How does a protein grip a surface that is oily in one place and charged right next door? Our target, a transcription factor zinc-finger domain-containing protein from an unclassified Bradyrhizobium, poses that problem. A cysteine-bearing loop and a cluster of hydrophobic side chains lie beside an aspartate and a run of arginines, and any polar group that a binder strips of water needs a new partner.

Here is the target: MFAEMRGRRNMANLKPISCPLCGAEAQDITVATFDGRTICCGFCGDYDVSGTVFEAGLLDRLDRRRRLDALERAKGSAPSGKRPMITSHDL

And here is the starting binder, a nanobody: QVQLAESGGGLVQPGGSLRLSCSASGGISSIADSGWYRQAPGKQRELVASITSGWFGNTNYADSVKGRFTISRDNVEKRVYLEMNNLKPEDTAVYYCNAFYALVDYWGQGTQVTVSS

In silico complex, binder last:
Amino acid sequence: MFAEMRGRRNMANLKPISCPLCGAEAQDITVATFDGRTICCGFCGDYDVSGTVFEAGLLDRLDRRRRLDALERAKGSAPSGKRPMITSHDL
Amino acid sequence: QVQLAESGGGLVQPGGSLRLSCSASGGISSIADSGWYRQAPGKQRELVASITSGWFGNTNYADSVKGRFTISRDNVEKRVYLEMNNLKPEDTAVYYCNAFYALVDYWGQGTQVTVSS
């Protein structure tokens, strides 16, 4: 149900949030065509969260260690030079 | 330097109520991922209630306190609260505020809650 791709990022506001993994200041930089979320965090790094994990609230159900473990598993499966994406497989 | 400070503990009779408050200061900008733990003499520290930092803010409670205790937070003021109702002698413990921020667990010094018959 996602809108068409929005214009260039230079016109969009960065959306400040608390990092859903570690609670530090982060930015939600999700592009309009992605049904998950893309998070830029100075402590956890940049990562994606799949639409399935986001919409079902699955990260919210995990304690701190498990959230960070999920990120580490996603990093292990990410192609070289690509942002890791946390999917349900990583939980 | 991040610091957490608890307040609101004290002596109360069974059936009474207390509200604990925890304030965060220093280099912490959010207490979205926080909780309350307690430790009674001779026992290990145990989780009482927590709120996670995720997008939806899930809460979790120890079975022994469900229906009696309520955790809440104020991210703007950087405070977390524990409302404790229908207190029982087994709730007697030192209560500790915890916050997880920037990959680090922070702990307060604790506040004593004593429920005596």

Every structure and binding effect we discuss is computed rather than measured. Residues are numbered sequentially along each chain, without an antibody scheme. At each step a script makes mutations in the template, the best design so far, and only a superior variant replaces it.

We begin with F100L in the nanobody's CDR3, where Phe100 rests against the target's Cys22 and Arg64. Predicted affinity decreases, and the variant cannot be placed on the target with confidence. Leucine keeps the oily character, so what it probably lacks is the broad ring that can lie against an arginine.

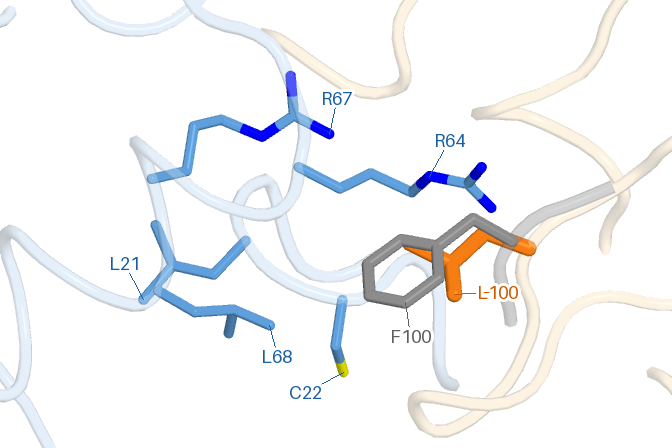
F100L near the target's Cys22 and Arg64, with the old side chain gray, the new one orange and target residues blue. Dashes in these pictures mark polar contacts in a single prediction; only those that persist from model to model count as bonds in the text.

Step two is N98Q/A102Y, also in CDR3. Asn98 hydrogen-bonds to the target's Arg64, while Ala102 touches its Phe43 and makes a backbone-to-backbone hydrogen bond with its Cys22. The pair is predicted to be very harmful, leaving no reliable model of the complex. Tyrosine may be too large where the backbones meet, though the glutamine could also be responsible.

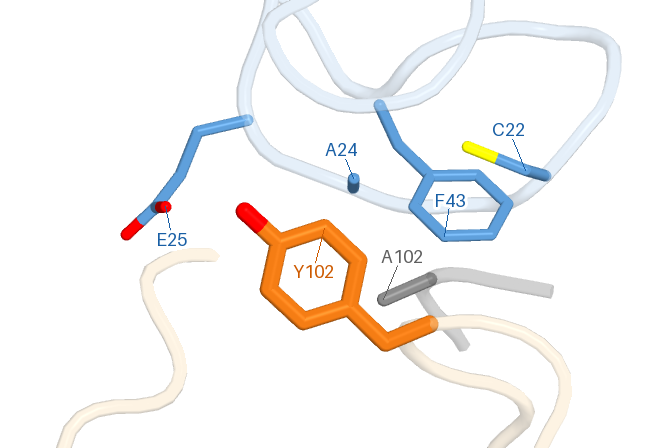
A102Y with the target's Cys22, Ala24, Glu25 and Phe43.

Next comes S53N/G54D/N58T/L103R. In CDR2, Ser53 hydrogen-bonds to the backbone of the target's Pro20, Gly54 grazes Pro20 and Asp60, and Asn58 leans on Asp60. In CDR3, Leu103 contacts the target's Cys22, Phe43 and Leu68. This variant is far inferior by the score, and its placement is uncertain. An acid beside Asp60 and a positive charge among oily residues are both plausible liabilities.

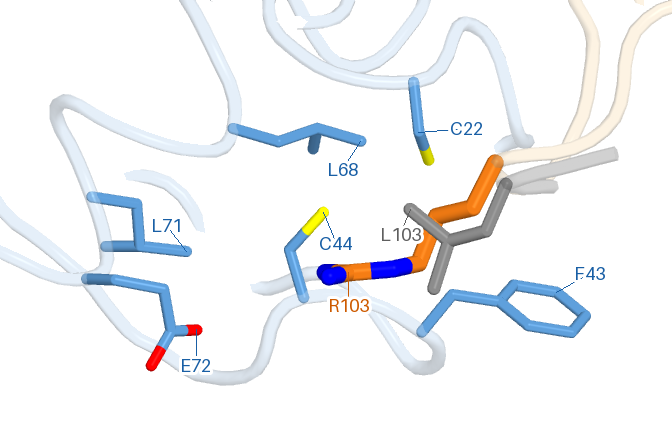
L103R with the target's Cys22, Phe43 and Leu68.

With F100D we return to the ring that covers the target's Cys22 and Arg64. Predicted affinity decreases sharply, and no dependable binding arrangement emerges. Aspartate could in principle pair with the arginine, but apparently that prospect does not repay the loss of a large nonpolar surface.

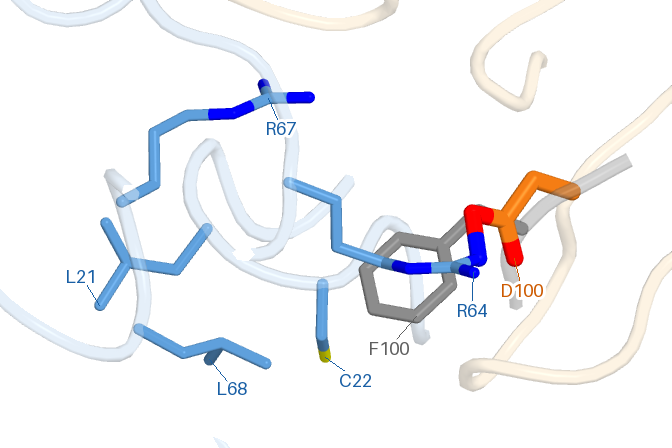
F100D with the target's Leu21, Cys22, Arg64 and Arg67.

Step five, G54H/D105S, changes the CDR2 glycine skimming the target's Pro20 and Asp60, and the CDR3 aspartate salt-bridged to its Arg64. Together they are predicted to be harmless, with no real gain, so the template stays. His54 packs against the target's Ser18 and hydrogen-bonds to it, Ser105 holds Arg64 by a hydrogen bond, and the binder's Ser53 picks up Asp60. These new contacts may offset the lost salt bridge.

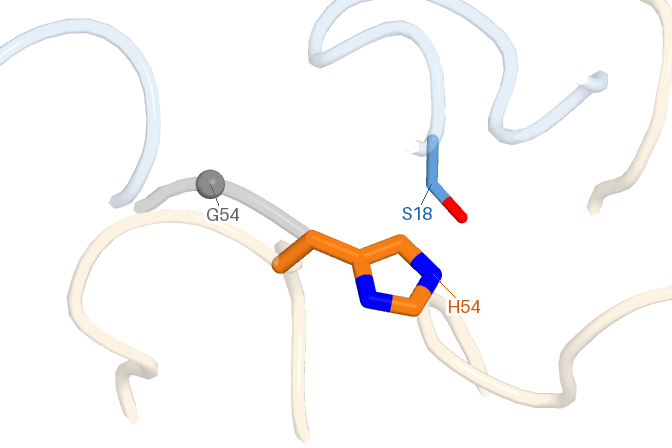
G54H beside the target's Ser18, with the old binder laid onto the new pose.

Now consider A32G/T52S/F56W/A102P. Ala32, in CDR1, brushes the target's Ser18. Thr52 hydrogen-bonds to the backbone of its Asp60, Phe56 lies against its Gly57 and Asp60, and Ala102 pairs with the Cys22 backbone. By the score, the result is much inferior, with no trustworthy complex to inspect. Proline has no backbone NH to donate and restricts the loop's shape, making it one suspect among the four.

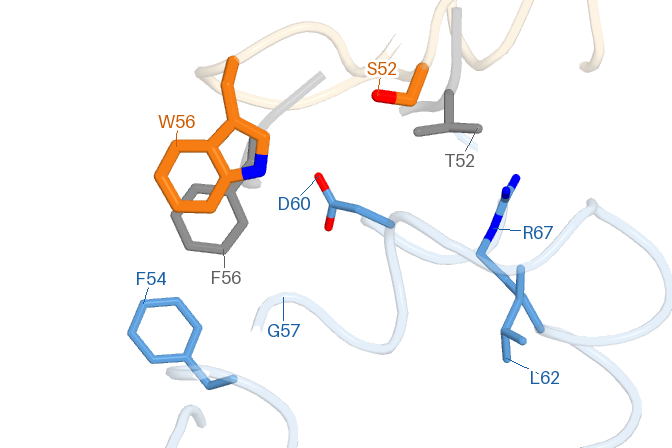
F56W/T52S near the target's Phe54, Gly57 and Asp60, with the variant laid onto the earlier design's pose.

Step seven is S34F/W55F/F100E/L103I. Ser34, in CDR1, just reaches the target's Arg64. Trp55, in CDR2, sits in a pocket formed by the target's Pro20, Arg37, Ile39, Val49, Phe54 and Leu59. Phe100 and Leu103 both touch its Cys22. We see a large decrease in predicted affinity and no convincing fit. Glutamate at 100 echoes the aspartate and might be enough to explain this, so we learn little about the other mutations.

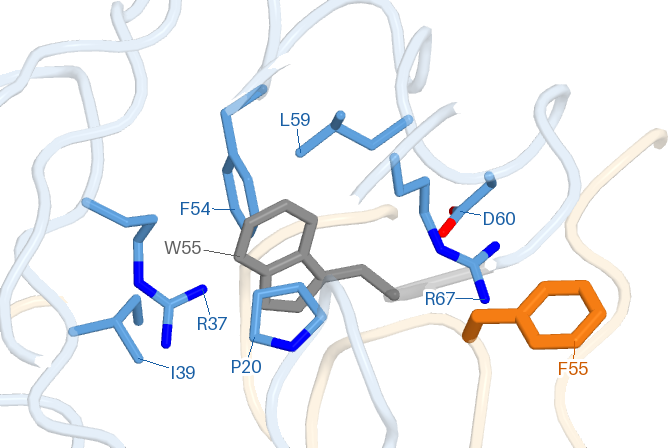
W55F among the target's Pro20, Arg37, Ile39, Phe54 and Leu59.

S34D/W55L/N98W/A102W alters that pocket tryptophan, the two binder residues at 34 and 98 facing the target's Arg64, and the alanine beside its Cys22 and Phe43. The combination is predicted to be severely harmful, and the binding geometry is unresolved. Two new tryptophans may crowd CDR3, or leucine may underfill the pocket.

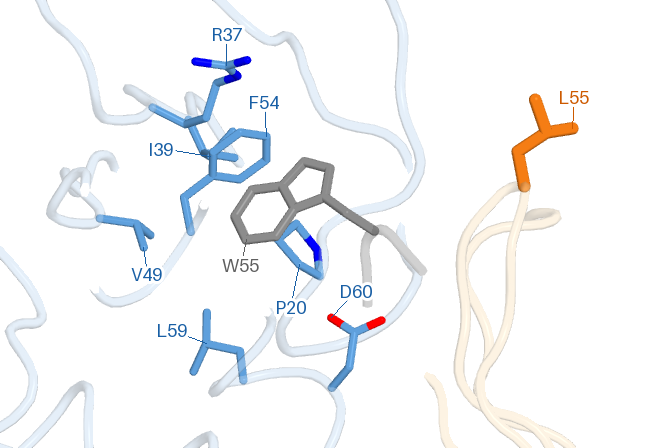
W55L among the target's Pro20, Ile39, Val49, Phe54 and Leu59, with the variant laid onto the earlier design's pose.

In N98E/F100W, both outgoing residues contact the target's Arg64, the asparagine by a hydrogen bond and the phenylalanine by packing. Predicted affinity is essentially unchanged, and we keep the template. Glu98 forms a salt bridge with Arg64, and Trp100 retains Cys22 and Arg64 while reaching the target's Leu68. The binder's Thr52, however, loses its bond to the Asp60 backbone. A larger ring seems acceptable at 100, at least in this company.

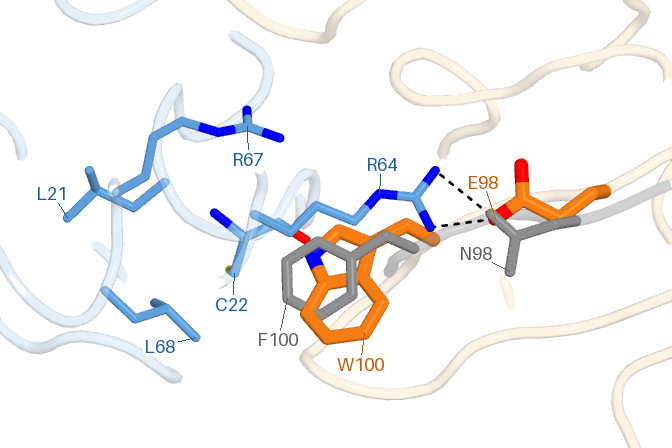
F100W/N98E with the target's Cys22, Arg64 and Leu68.

Step ten takes W55F alone, replacing the indole in the pocket between the target's Pro20 and Phe54. Predicted affinity increases, and this becomes the template. Phe55 reaches the same pocket residues and keeps the backbone bond to Asp60. The binder's Gly54 gains a backbone bond with Pro20, while its Thr52 loses the one to Asp60. Perhaps the smaller ring lets the loop settle more comfortably. Notice that this same mutation was hidden inside the poor combination of step seven.

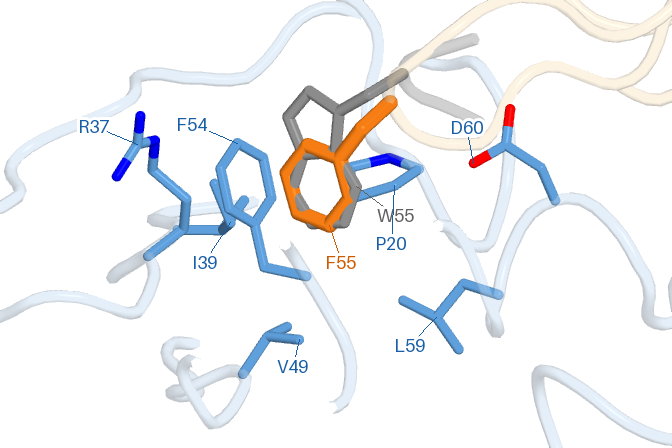
W55F with the target's Pro20, Arg37, Ile39, Val49, Phe54 and Leu59.

On that template we try F56Y/L103G. Phe56 now lies against the target's Phe54, Gly57 and Asp60, and Leu103 against its Cys22, Phe43 and Leu68. The pair is predicted to be very helpful, and both mutations are carried forward. Tyr56 preserves the packing and adds a hydrogen bond to the backbone of the target's Phe54, whereas Gly103 makes only glancing contact. The binder's Thr52 gains a bond to Arg67 and its Asn58 one to Asp60, while its residues 53 and 54 lose their bonds to Pro20. The new hydroxyl may anchor CDR2, and glycine may relieve crowding in CDR3, but we cannot divide the credit.

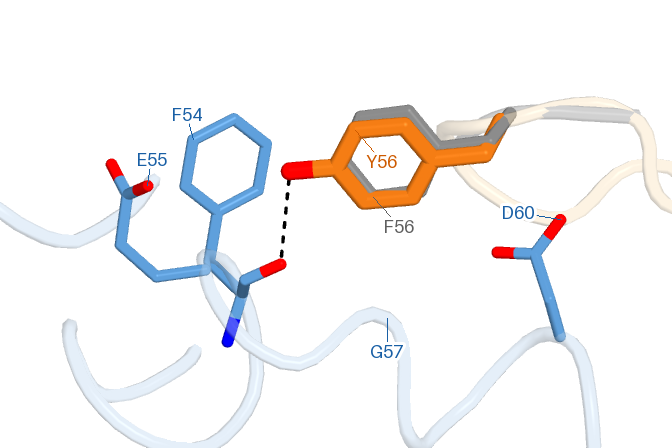
F56Y with the target's Phe54, Glu55, Gly57 and Asp60.

Step twelve is A32G/S53G/N58I/A102T. Ala32 lightly touches the target's Ser18, Ser53 now bonds to its Cys19 backbone, Asn58 contacts its Asp60, and Ala102 meets its Cys22 and Phe43. The variant is superior by the score, so all four enter the template. The new glycines make little contact, Ile58 packs against Asp60 without the earlier backbone bond, and Thr102 keeps the alanine's interactions. In CDR1, Ser29 and Ser30 add hydrogen bonds with the target's Glu25 and Ala24, respectively. Meanwhile the binder's Asp33 loses its salt bridge to Arg64, and its Thr52 lets go of Arg67. Trimming side chains may let CDR1 lie closer, though no mutation is isolated here.

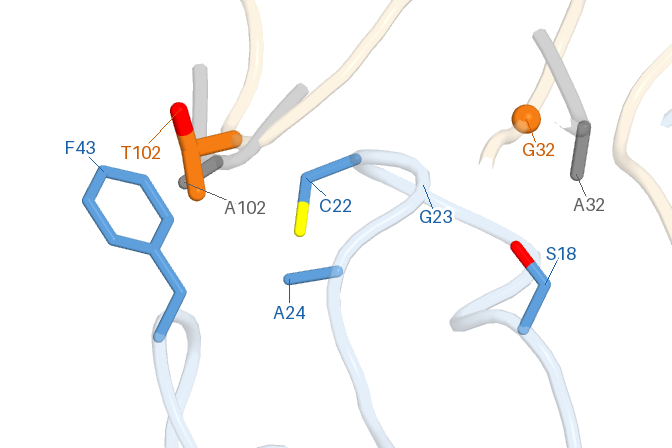
A102T/A32G with the target's Ser18, Cys22, Gly23, Ala24 and Phe43.

We move to S29M/I31T/T52Q/F100Y. Ser29 hydrogen-bonds to the target's Glu25, the Ile31 backbone to its Ser18, and Thr52 to its Asp60, while Phe100 packs against its Cys22, Arg64 and Arg65. Predicted affinity decreases steeply, and the model cannot settle on a complex. Methionine gives up the serine's hydroxyl, and tyrosine might bury one without a partner, so even an aromatic replacement at 100 cannot be assumed safe.

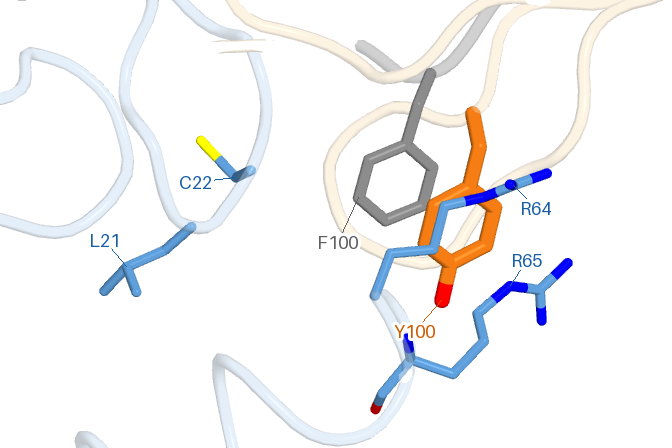
F100Y with the target's Cys22, Arg64 and Arg65, the variant laid onto the earlier design's pose.

Y101R/D105Q changes two CDR3 residues. Tyr101 rests on the target's Ala24 and Glu25 and hydrogen-bonds to the latter, and Asp105 forms salt bridges with its Arg64 and Arg65. This is predicted to be strongly harmful, with the binder's position left in doubt. Since serine at 105 was tolerated in an earlier pairing, losing the acid may not be the whole story. Losing the ring, or adding positive charge near the arginines, could also matter.

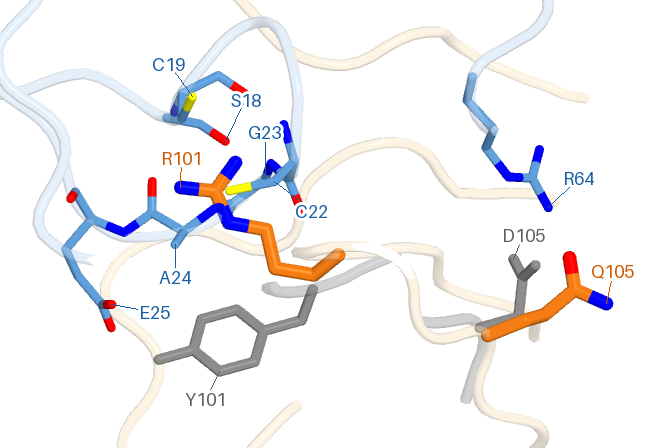
D105Q/Y101R with the target's Ala24, Glu25 and Arg64, the variant laid onto the earlier design's pose.

Step fifteen is G53L/F55Y. Gly53 skims the target's Ser18, Cys19 and Pro20, and Phe55 occupies the pocket. The variant proves far inferior by the score, and here we have a structure to read. Leu53 presses against the target's Cys19, Pro20 and Gly23, while Tyr55 no longer reaches its Ile39, Val49 or Leu59. CDR1 also rearranges its bonds to Glu25 and loses the one to Ala24. Either the leucine props the loop away, or the oily pocket disfavors a hydroxyl, or both.

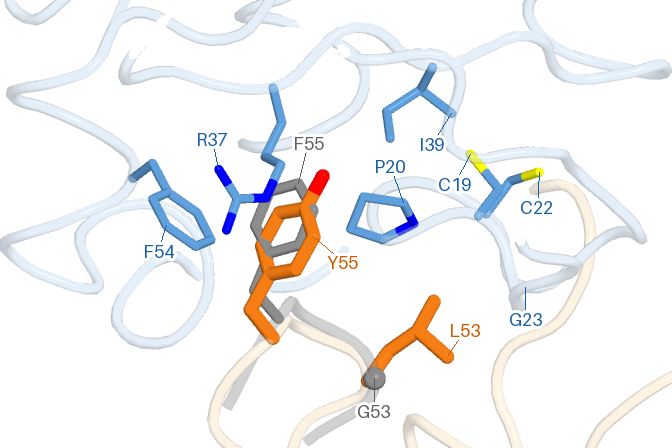
F55Y/G53L with the target's Cys19, Pro20, Gly23, Arg37, Ile39 and Phe54.

Then we have S30H/G32Y/G54E/F55I. Ser30 hydrogen-bonds to the target's Ser18 and the backbone of its Gly23 and Ala24. Gly32 sits close to Ser18 and Gly23, Gly54 is near the target's Pro20, Asp60 and Arg67, and Phe55 fills the pocket. Predicted affinity decreases greatly, and no credible docking remains. Bulky rings in CDR1 may obstruct the approach, and isoleucine may be a poor substitute for a flat ring.

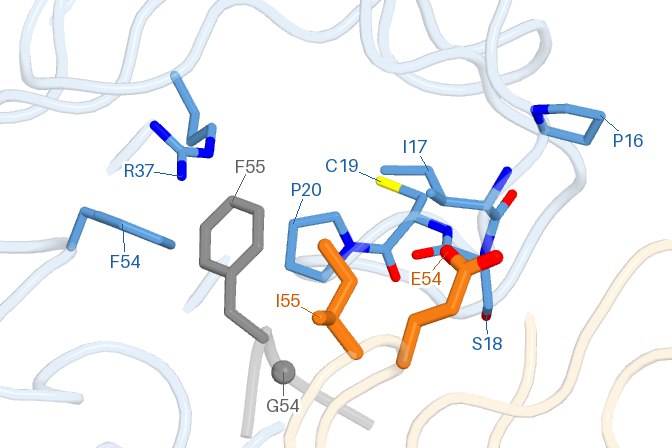
F55I/G54E with the target's Ser18, Pro20, Arg37 and Phe54, the variant laid onto the earlier design's pose.

S30Y/G32Y/Y101N/G103S revisits those two CDR1 positions along the target's Ser18 and Gly23. It also changes Tyr101, on the target's Ala24 and Glu25, and Gly103, whose backbone now bonds to that of Cys22. The set is predicted to be highly harmful and yields no firm structure. Crowding is again a reasonable guess, although the CDR3 mutations remove a ring and some flexibility too.

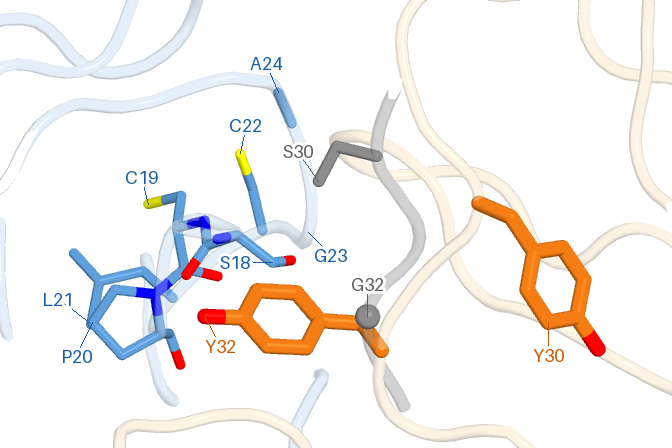
S30Y/G32Y with the target's Ser18, Gly23 and Ala24, the variant laid onto the earlier design's pose.

Step eighteen is G54D/T102I. Gly54 lies near the target's Pro20, Asp60 and Arg67, and Thr102 pairs with its Cys22 backbone while touching its Phe43. The score finds this variant far inferior, with no secure placement. Aspartate may be repelled by Asp60, or isoleucine may exceed the room at 102. Both ideas fit the earlier steps, and neither is tested alone.

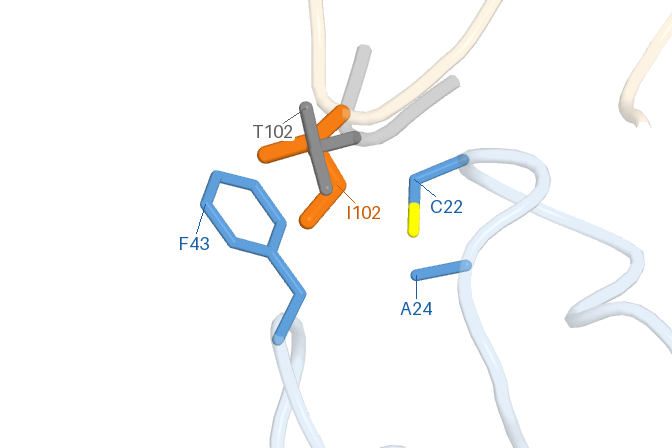
T102I with the target's Cys22, Ala24 and Phe43, the variant laid onto the earlier design's pose.

The best design overall is therefore the template from step twelve, carrying A32G/S53G/W55F/F56Y/N58I/A102T/L103G. It is far superior to the start by the score, and its interface is modelled with confidence.

Here is its sequence: QVQLAESGGGLVQPGGSLRLSCSASGGISSIGDSGWYRQAPGKQRELVASITGGFYGITNYADSVKGRFTISRDNVEKRVYLEMNNLKPEDTAVYYCNAFYTGVDYWGQGTQVTVSS

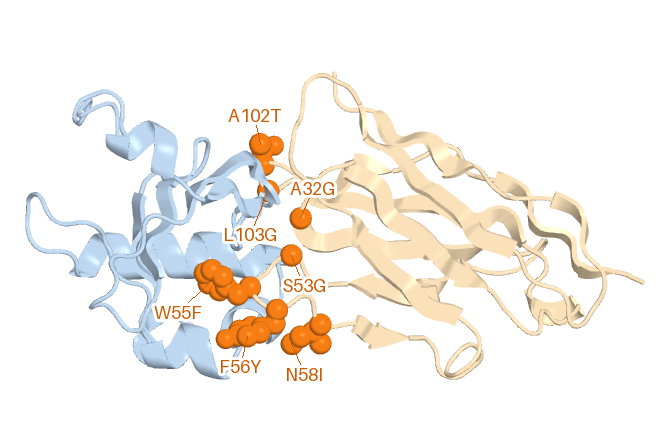
The whole final complex, with the target pale blue, the binder pale orange and side chains that differ from the start as orange spheres.

So what does this target want? The predictions favor phenylalanine at binder position 55, in the pocket lined by the target's Pro20, Ile39, Val49, Phe54 and Leu59, the one improvement shown by a lone mutation. Beside it they favor Tyr56, bonding to the target's backbone, with CDR2 wrapped around the target's Asp60. At binder position 100 they favor a nonpolar ring over the target's Cys22 and Arg64, rather than leucine or an acid.

Along the target's stretch from Ser18 to Glu25, the favored binder residues are mostly small: serines at 29 and 30 for hydrogen bonding, glycines at 32 and 53, and Thr102 and Gly103 pairing with the Cys22 backbone. The binder's Tyr101 covers Ala24 and Glu25, while its Asp33, Asn98 and Asp105 meet the arginines, with some apparent latitude at 98 and 105. The predictions suggest avoiding bulk at binder positions 30, 32, 53 and 102, acids at 54, new positive charge in CDR3, and aliphatic or hydroxyl-bearing side chains at 55, though these cautions all come from mutations made in combination.